# Redesigning a minibinder for a phage tail protein

The target is a phage tail protein from Enterobacteriaceae, or possibly one domain of it: MRHFTSNQVDTFLNAFGEPITYGESTFRAILDVRPVVIEGTEGLIEDEETFLSSKSIDISGLNLSIGSQLIVRGTDYTVYRIYNDLSGVIEIYIRVTIAGLIP

The starting binder has 75 residues: QLSFFYSRRDQQYARHLFGIDMEPYPISDTSPAYDRLFDILLDFAEEVGKTKSEKKKLKLFLRAKSAFEETLRNQ

Co-folded model of the target and the binder:
């Protein structure tokens, strides 16, 4: 398996990344959306995953965790999963924050 | 599960940049095609990063996408 080096990841972040706001800090990440099919209790469900890809070292000091709130393109998102395979790149799964949702 | 980019990160870049689903393209990482696709992605990112011209970025995109698709087709 071949990985991009740290400098090569920087090249991708420079070309395609965008600023992400977390509290008083900003970091660069590449925003992506992919379709997924999830097995539910009553069969297959089509859904989408929205995630940010960034260098682990660029965000290691920010204490990002599940439940953290980010601003992406002016919209509030909440982190629901973090995947770090220790390759130097981290995936941060996000969904739009819905405050005051009434059933 | 034997995709071109064994790593999710590599599949993500191909899909993000070109809209190409790599899942049906099981390419060995010892294949010349694998190295070619890796280089196409990197060269594209490097060239995009050197310019602010949206017109030039479009030219770079179309060239890179065509080379990527041709490499997949000819493996």
């Amino acid at each position: 398996m071949r990985h991009f080096t740290s400098n090569q990841v920087d090249t991708f972040l420079n070309a395609f990344g965008e600023p992400i706001t977390y509290g008083e800090s900003t970091f660069r990440a590449i925003l992506d959306v992919r379709p997924v099919v999830i097995e539910g209790t009553e069969g297959l469900i089509e859904d989408e995953e929205t995630f940010l890809s960034s260098k682990s070292i660029d965000i290691s000091g920010l204490n990002l965790s599940i439940g953290s709130q980010l601003i992406v393109r002016g919209t509030d998102y909440t982190v629901y999963r973090i995947y770090n395979d220790l390759s130097g790149v981290i995936e941060i799964y996000i969904r739009v924050t819905i405050a005051g949702l009434i059933p | 599960q034997l995709s071109f980019f064994y790593s999710r990160r590599d599949q993500q870049y191909a899909r993000h940049l070109f809209g190409i689903d790599m899942e049906p393209y099981p390419i060995s990482d010892t294949s010349p095609a694998y190295d070619r696709l890796f280089d196409i992605l990197l060269d594209f990112a490097e060239e995009v990063g050197k310019t602010k011209s949206e017109k030039k970025k479009l030219k770079l995109f179309l060239r890179a996408k065509s080379a990527f698709e041709e490499t997949l087709r000819n493996q």

The site combines a greasy patch, including target F4, F12 and F16, with a polar region around target D32, D85 and E91. The binder's first helix spans both, while its second lies along the greasy patch. Below, target residues are labelled as such, and all others belong to the binder.

However plausible they look, all structures and outcomes here are computed, not measured.

## Round 1: R9S+D10W

R9S+D10W is predicted to bind worse than the start. R9 forms a salt bridge with target D85 and hydrogen bonds with target H3 and S87. Serine loses these and meets target F16 in a shifted pose, while W10 finds no steady partner. Losing arginine's charge and reach is a plausible cause, though tryptophan may contribute.

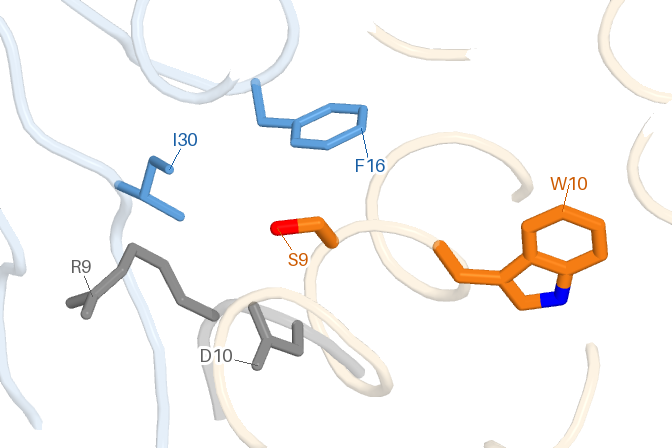
R9S+D10W near target F16 and I30, with the old binder laid onto the new pose, old side chains gray, new ones orange and target residues blue. The close-ups each come from a single predicted structure, whose polar contacts are dashed; a bond that most other predictions lack is treated as absent in the text.

## Round 2: D29S+F38M+D39G

Predicted affinity is about level for D29S+F38M+D39G, so the start stays. Both aspartates only graze the target, leaving little to lose. F38 rests against target R2, H3 and F4, whereas methionine keeps only the last. New contacts from L42 to target F4 and F12 may compensate.

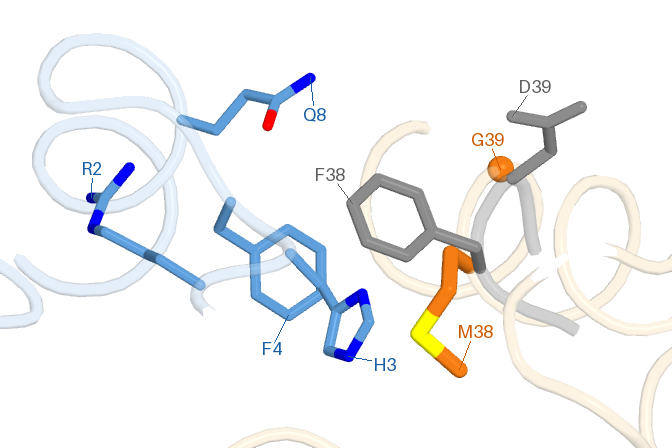
F38M and D39G beside target R2, H3, F4 and Q8.

## Round 3: F5S+F38M+K59R

F5S+F38M+K59R comes out ahead in the prediction and becomes the best design so far. M38 again keeps only target F4, and positions 5 and 59 have no steady contact before or after. Elsewhere, R9 gains a salt bridge with target E91 and D10 settles against target F4. The benefit may be indirect, and no single swap can claim it.

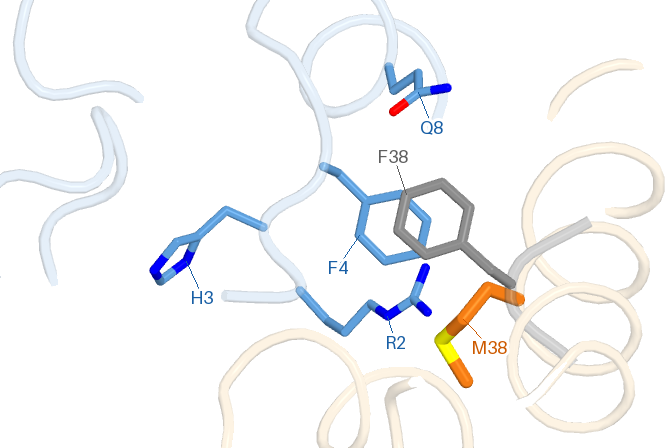
F38M with target R2, H3, F4 and Q8.

## Round 4: R9N+L41I

R9N+L41I underperforms badly in silico. Isoleucine preserves leucine's contact with target F12, but asparagine loses R9's salt bridges to target D85 and E91, and the binder shifts. A short, neutral side chain seems a poor match for this acidic spot.

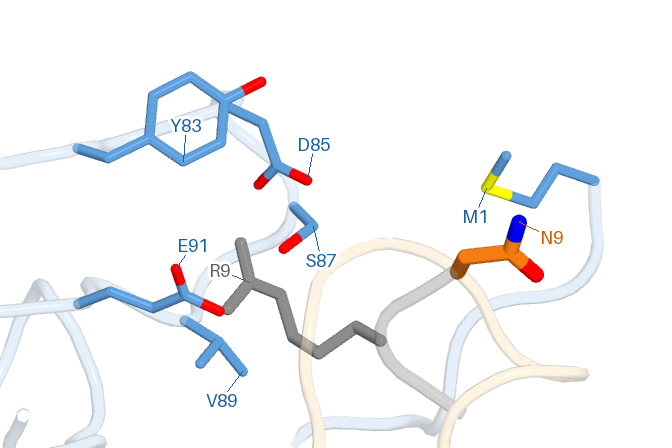
R9N among target Y83, D85, S87, V89 and E91.

## Round 5: Y13F+L42M

With Y13F+L42M, predicted affinity is much lower. F13 still meets target F4 and F12 and adds target I30, while M42 keeps all of leucine's partners. The bridge from R9 to target E91 disappears, but the swapped residues' own contacts do not explain so large a drop.

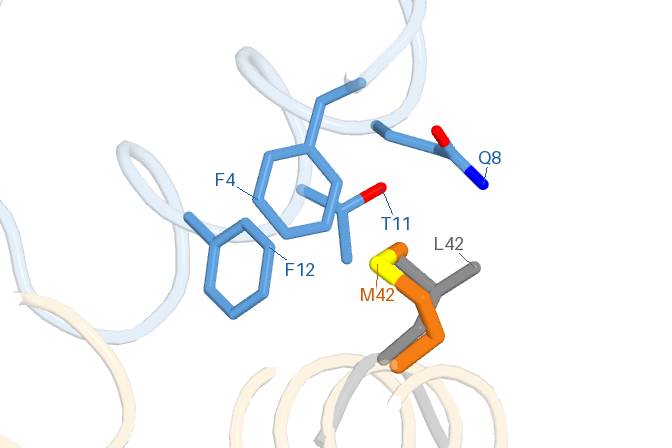
L42M beside target F4, Q8, T11 and F12.

## Round 6: R9L+R15N+A45T

R9L+R15N+A45T is expected to be a far weaker binder, and it cannot be placed reliably on the target. The swaps remove the charges that pair with target D32, D85 and E91. They also put a branched side chain where A45 nestles against target T11, F12 and F16. Any of the three could be responsible.

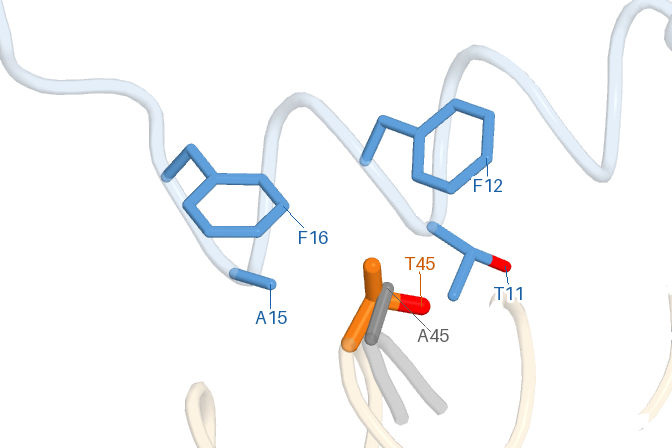
A45T with target T11, F12, A15 and F16.

## Round 7: D10W+D35W+A45Y

D10W+D35W+A45Y comes out far behind in the prediction, with no dependable pose. Large rings replace D10, which touches target F4, D35, which pairs with target R2, and the small A45. Crowding and a lost salt bridge are both reasonable suspects.

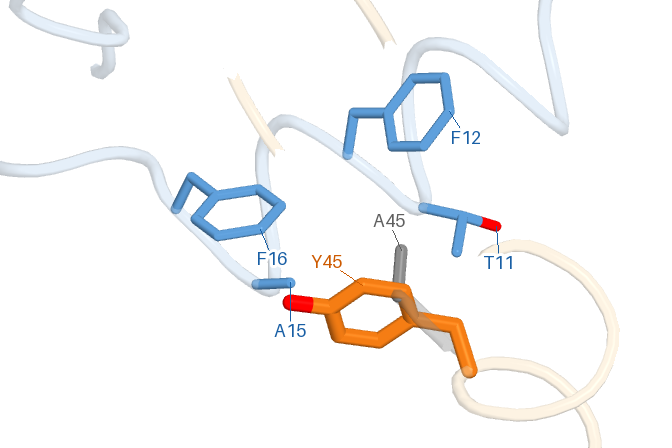
A45Y with target T11, F12, A15 and F16.

## Round 8: L42V+F44Y

L42V+F44Y is predicted to bind better, and both swaps carry forward. The smaller valine keeps target Q8 and F12 while trading target T11 for target F4. Tyrosine holds phenylalanine's place against target F16. Together they may fit the greasy patch more comfortably.

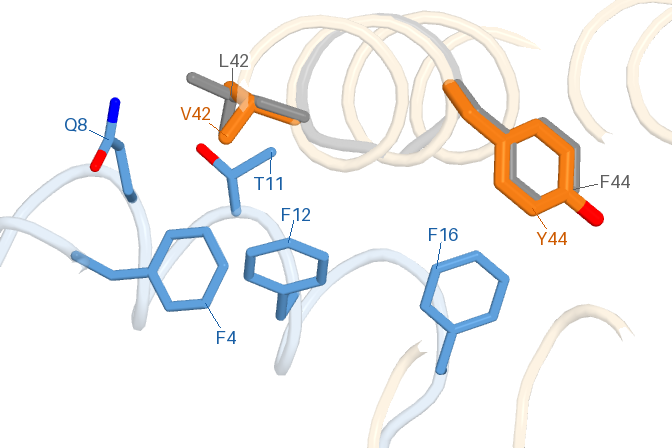
L42V+F44Y beside target F4, Q8, T11, F12 and F16.

## Round 9: E69L

E69L leaves predicted affinity essentially unchanged and is not kept. Position 69 sits on the third helix, where neither glutamate nor leucine engages the target, which probably explains the indifference.

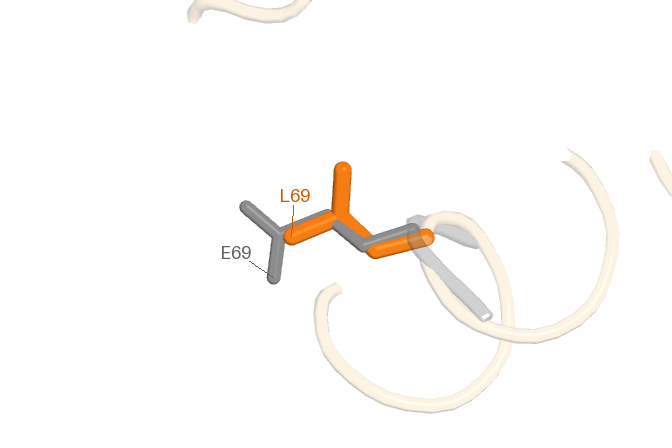
E69L, with no target residue close enough to draw.

## Round 10: R8K+L17V+E46V

R8K+L17V+E46V is predicted to bind much worse. Position 8 has no steady partner in either model, and the valines retain the old contacts with target F16 and T11. Elsewhere, R9 lets go of target F4 and E91, and A45 of target T11. Valine is less at home in helices and might disturb them, but the cause is unclear.

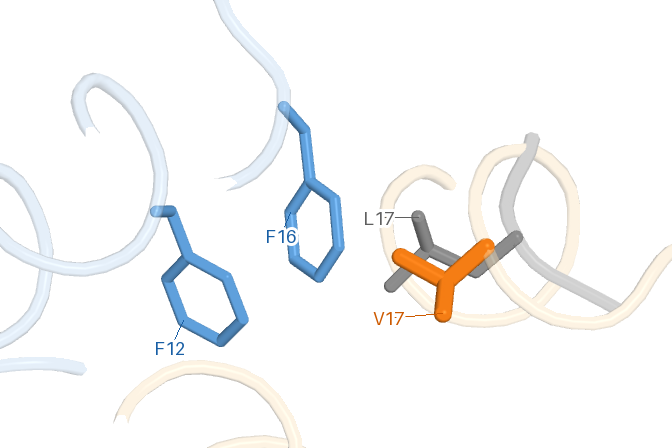
L17V next to target F12 and F16.

## Round 11: Q1W+A45L

In silico, Q1W+A45L underperforms by a wide margin, and its placement is uncertain. Q1 merely brushes target E39, whereas A45 sits directly against target T11, F12 and F16. That makes leucine's bulk the likelier problem, although this pair cannot separate the two swaps.

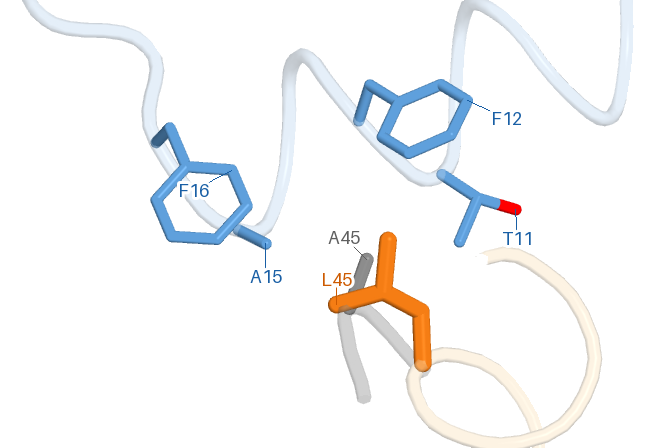
A45L with target T11, F12, A15 and F16.

## Round 12: F4E+Y6M+E46Y

F4E+Y6M+E46Y roughly ties the best design so far in the prediction and is set aside. Binder loop positions 4 and 6 make little or no contact either way. Tyrosine at 46 leans on target T11 as glutamate does, suggesting that this contact needs no charge.

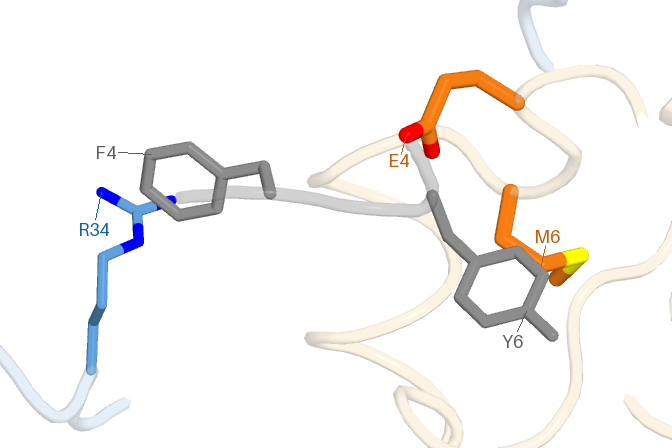
Binder F4E and Y6M near target R34.

## Round 13: S7Q+R8D+L41F

Predicted affinity is far lower for S7Q+R8D+L41F. The pose moves, Q7 and D8 find no steady partners, and F41 only skims target F12, where leucine sits firmly. R9 also loses target F4, D85 and V89. An aspartate near the target's acids may be repelled, or the larger ring may fit poorly.

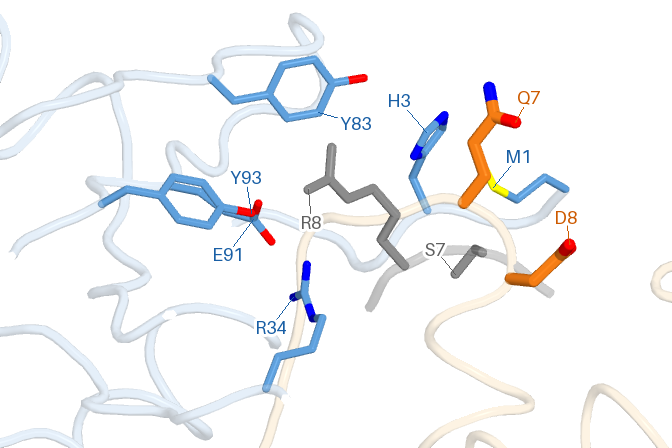
S7Q and R8D with target M1, H3, R34, Y83, E91 and Y93.

## Round 14: F4I+R9W+A45G

The prediction puts F4I+R9W+A45G far behind. In a shifted pose, tryptophan spreads across target F4, V9, I30, S53 and V89, but cannot form arginine's salt bridges. Glycine loosens alanine's contacts and may destabilize the helix, while position 4 stays peripheral. The new greasy contacts apparently cannot cover these losses.

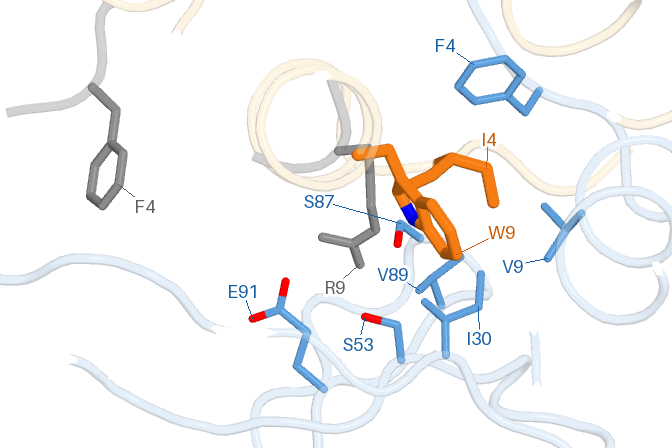
Binder R9W and F4I among target F4, V9, I30, S53, V89 and E91.

## Round 15: A45L

A45L alone is expected to be a much weaker binder, and no trustworthy pose emerges. This isolates a swap from round 11. Alanine's methyl group lies against target T11, F12 and F16, and there is probably no room for leucine, however well its greasiness suits those neighbours.

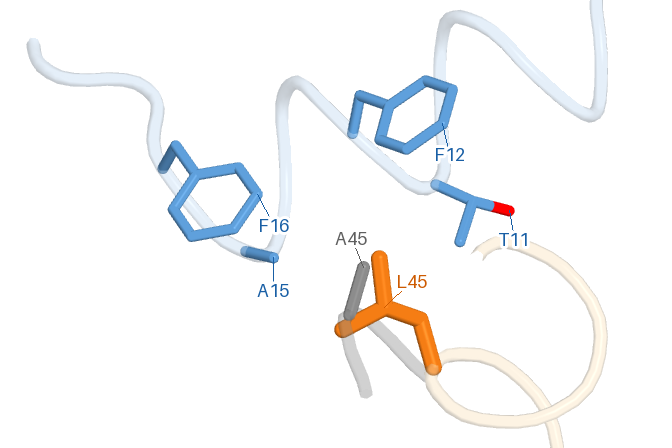
A45L beside target T11, F12, A15 and F16.

## Round 16: H16K

H16K outperforms the best design so far in silico and takes its place. Like histidine, lysine lies against target I30 and D32, but its hydrogen bond goes to the backbone of target L31 instead of to target D32. A flexible, positive side chain plausibly suits this acidic stretch of strand. Q12 also gains a hydrogen bond to target S53, although R9 loses its bridge to target D85.

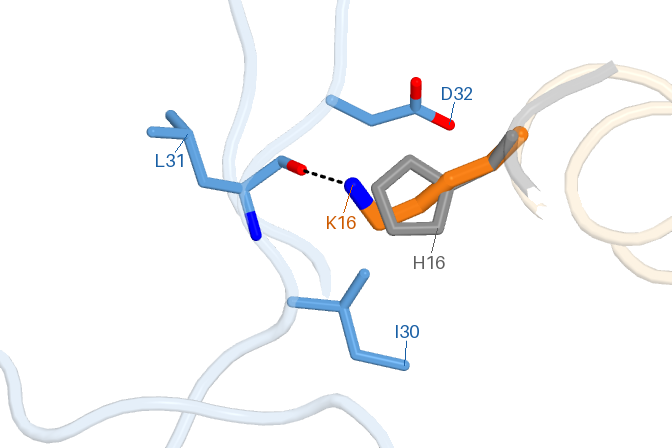
H16K alongside target I30, L31 and D32.

## Round 17: Y6I+R8L+Y13V

Y6I+R8L+Y13V is predicted to bind far worse. In the best design so far, R8 touches target Y83, pairs with target E91 and hydrogen bonds to target Y93. Leucine loses all of this, and the binder moves. V13 still meets target F4 and F12, without a ring, and position 6 stays marginal. The lost charge and lost ring may both matter.

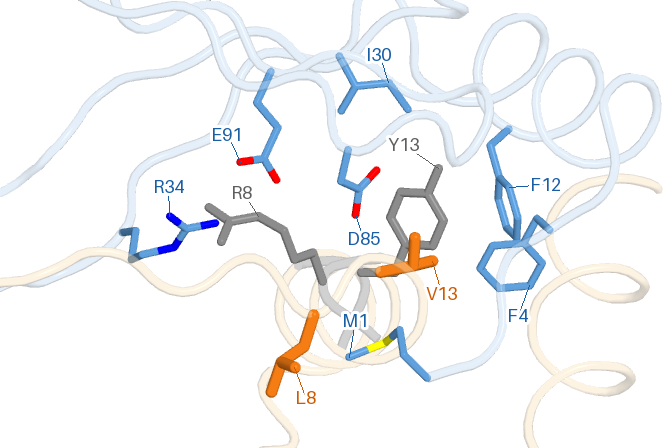
R8L and Y13V with target F4, F12, I30, R34 and E91.

## Round 18: D10F+M22L

Predicted affinity is higher with D10F+M22L, and both swaps stay. D10 by now only grazes target F4, while phenylalanine rests against it, a natural pairing of aromatic rings. Position 22 has no steady contact either way, so F10 is the likelier contributor, though it is not tested alone. R15 also gains a salt bridge with target D32 and a hydrogen bond to the backbone of target V33.

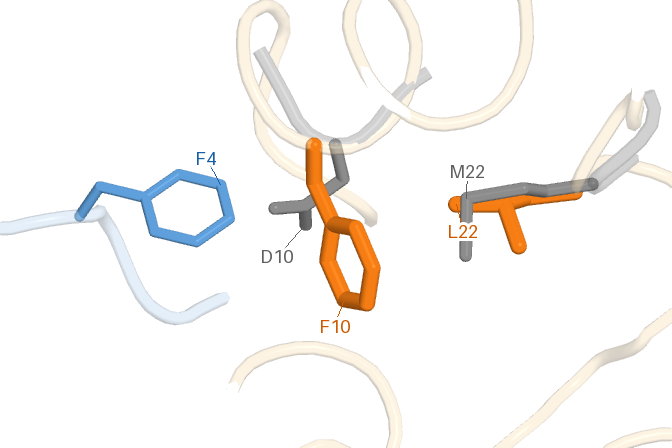
D10F+M22L with target F4.

## The final design

The overall best carries F5S+D10F+H16K+M22L+F38M+L42V+F44Y+K59R and is predicted to bind far better than the start, with a confidently modelled interface.

Its sequence is: QLSFSYSRRFQQYARKLFGIDLEPYPISDTSPAYDRLMDILVDYAEEVGKTKSEKKKLRLFLRAKSAFEETLRNQ

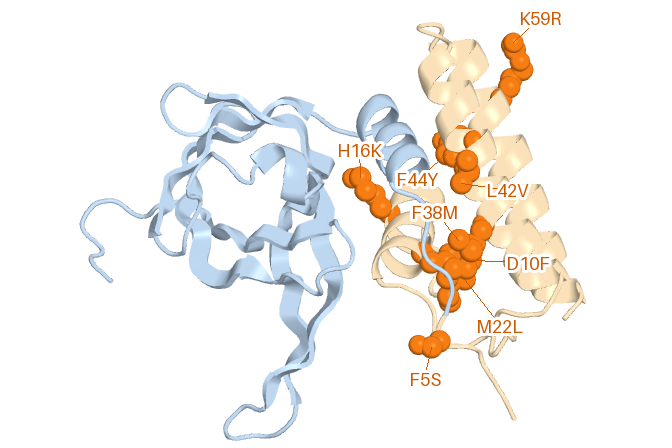
The whole final complex, with the target pale blue, the binder pale orange and side chains that differ from the start as orange spheres.

## What this target wants

On the polar side, the predictions favor long, positive side chains on the first helix: R8 and R9 facing target E91, and R15 and K16 near target D32. Every design that replaces R9 falls behind, though each carries other swaps too.

Over target F4, F12 and F16, they favor fitted hydrophobic packing, with rings at 10, 13 and 44, and L17, M38, L41, V42 and V48 around them. Bigger is not reliably better: valine serves at 42, and both designs with tryptophan at 10 lose ground.

Position 45 is best left as alanine. Leucine alone sharply lowers predicted affinity, and combinations containing threonine, tyrosine or glycine there also fare badly. Overall, the predictions argue against crowding that spot or stripping positive charge from the first helix.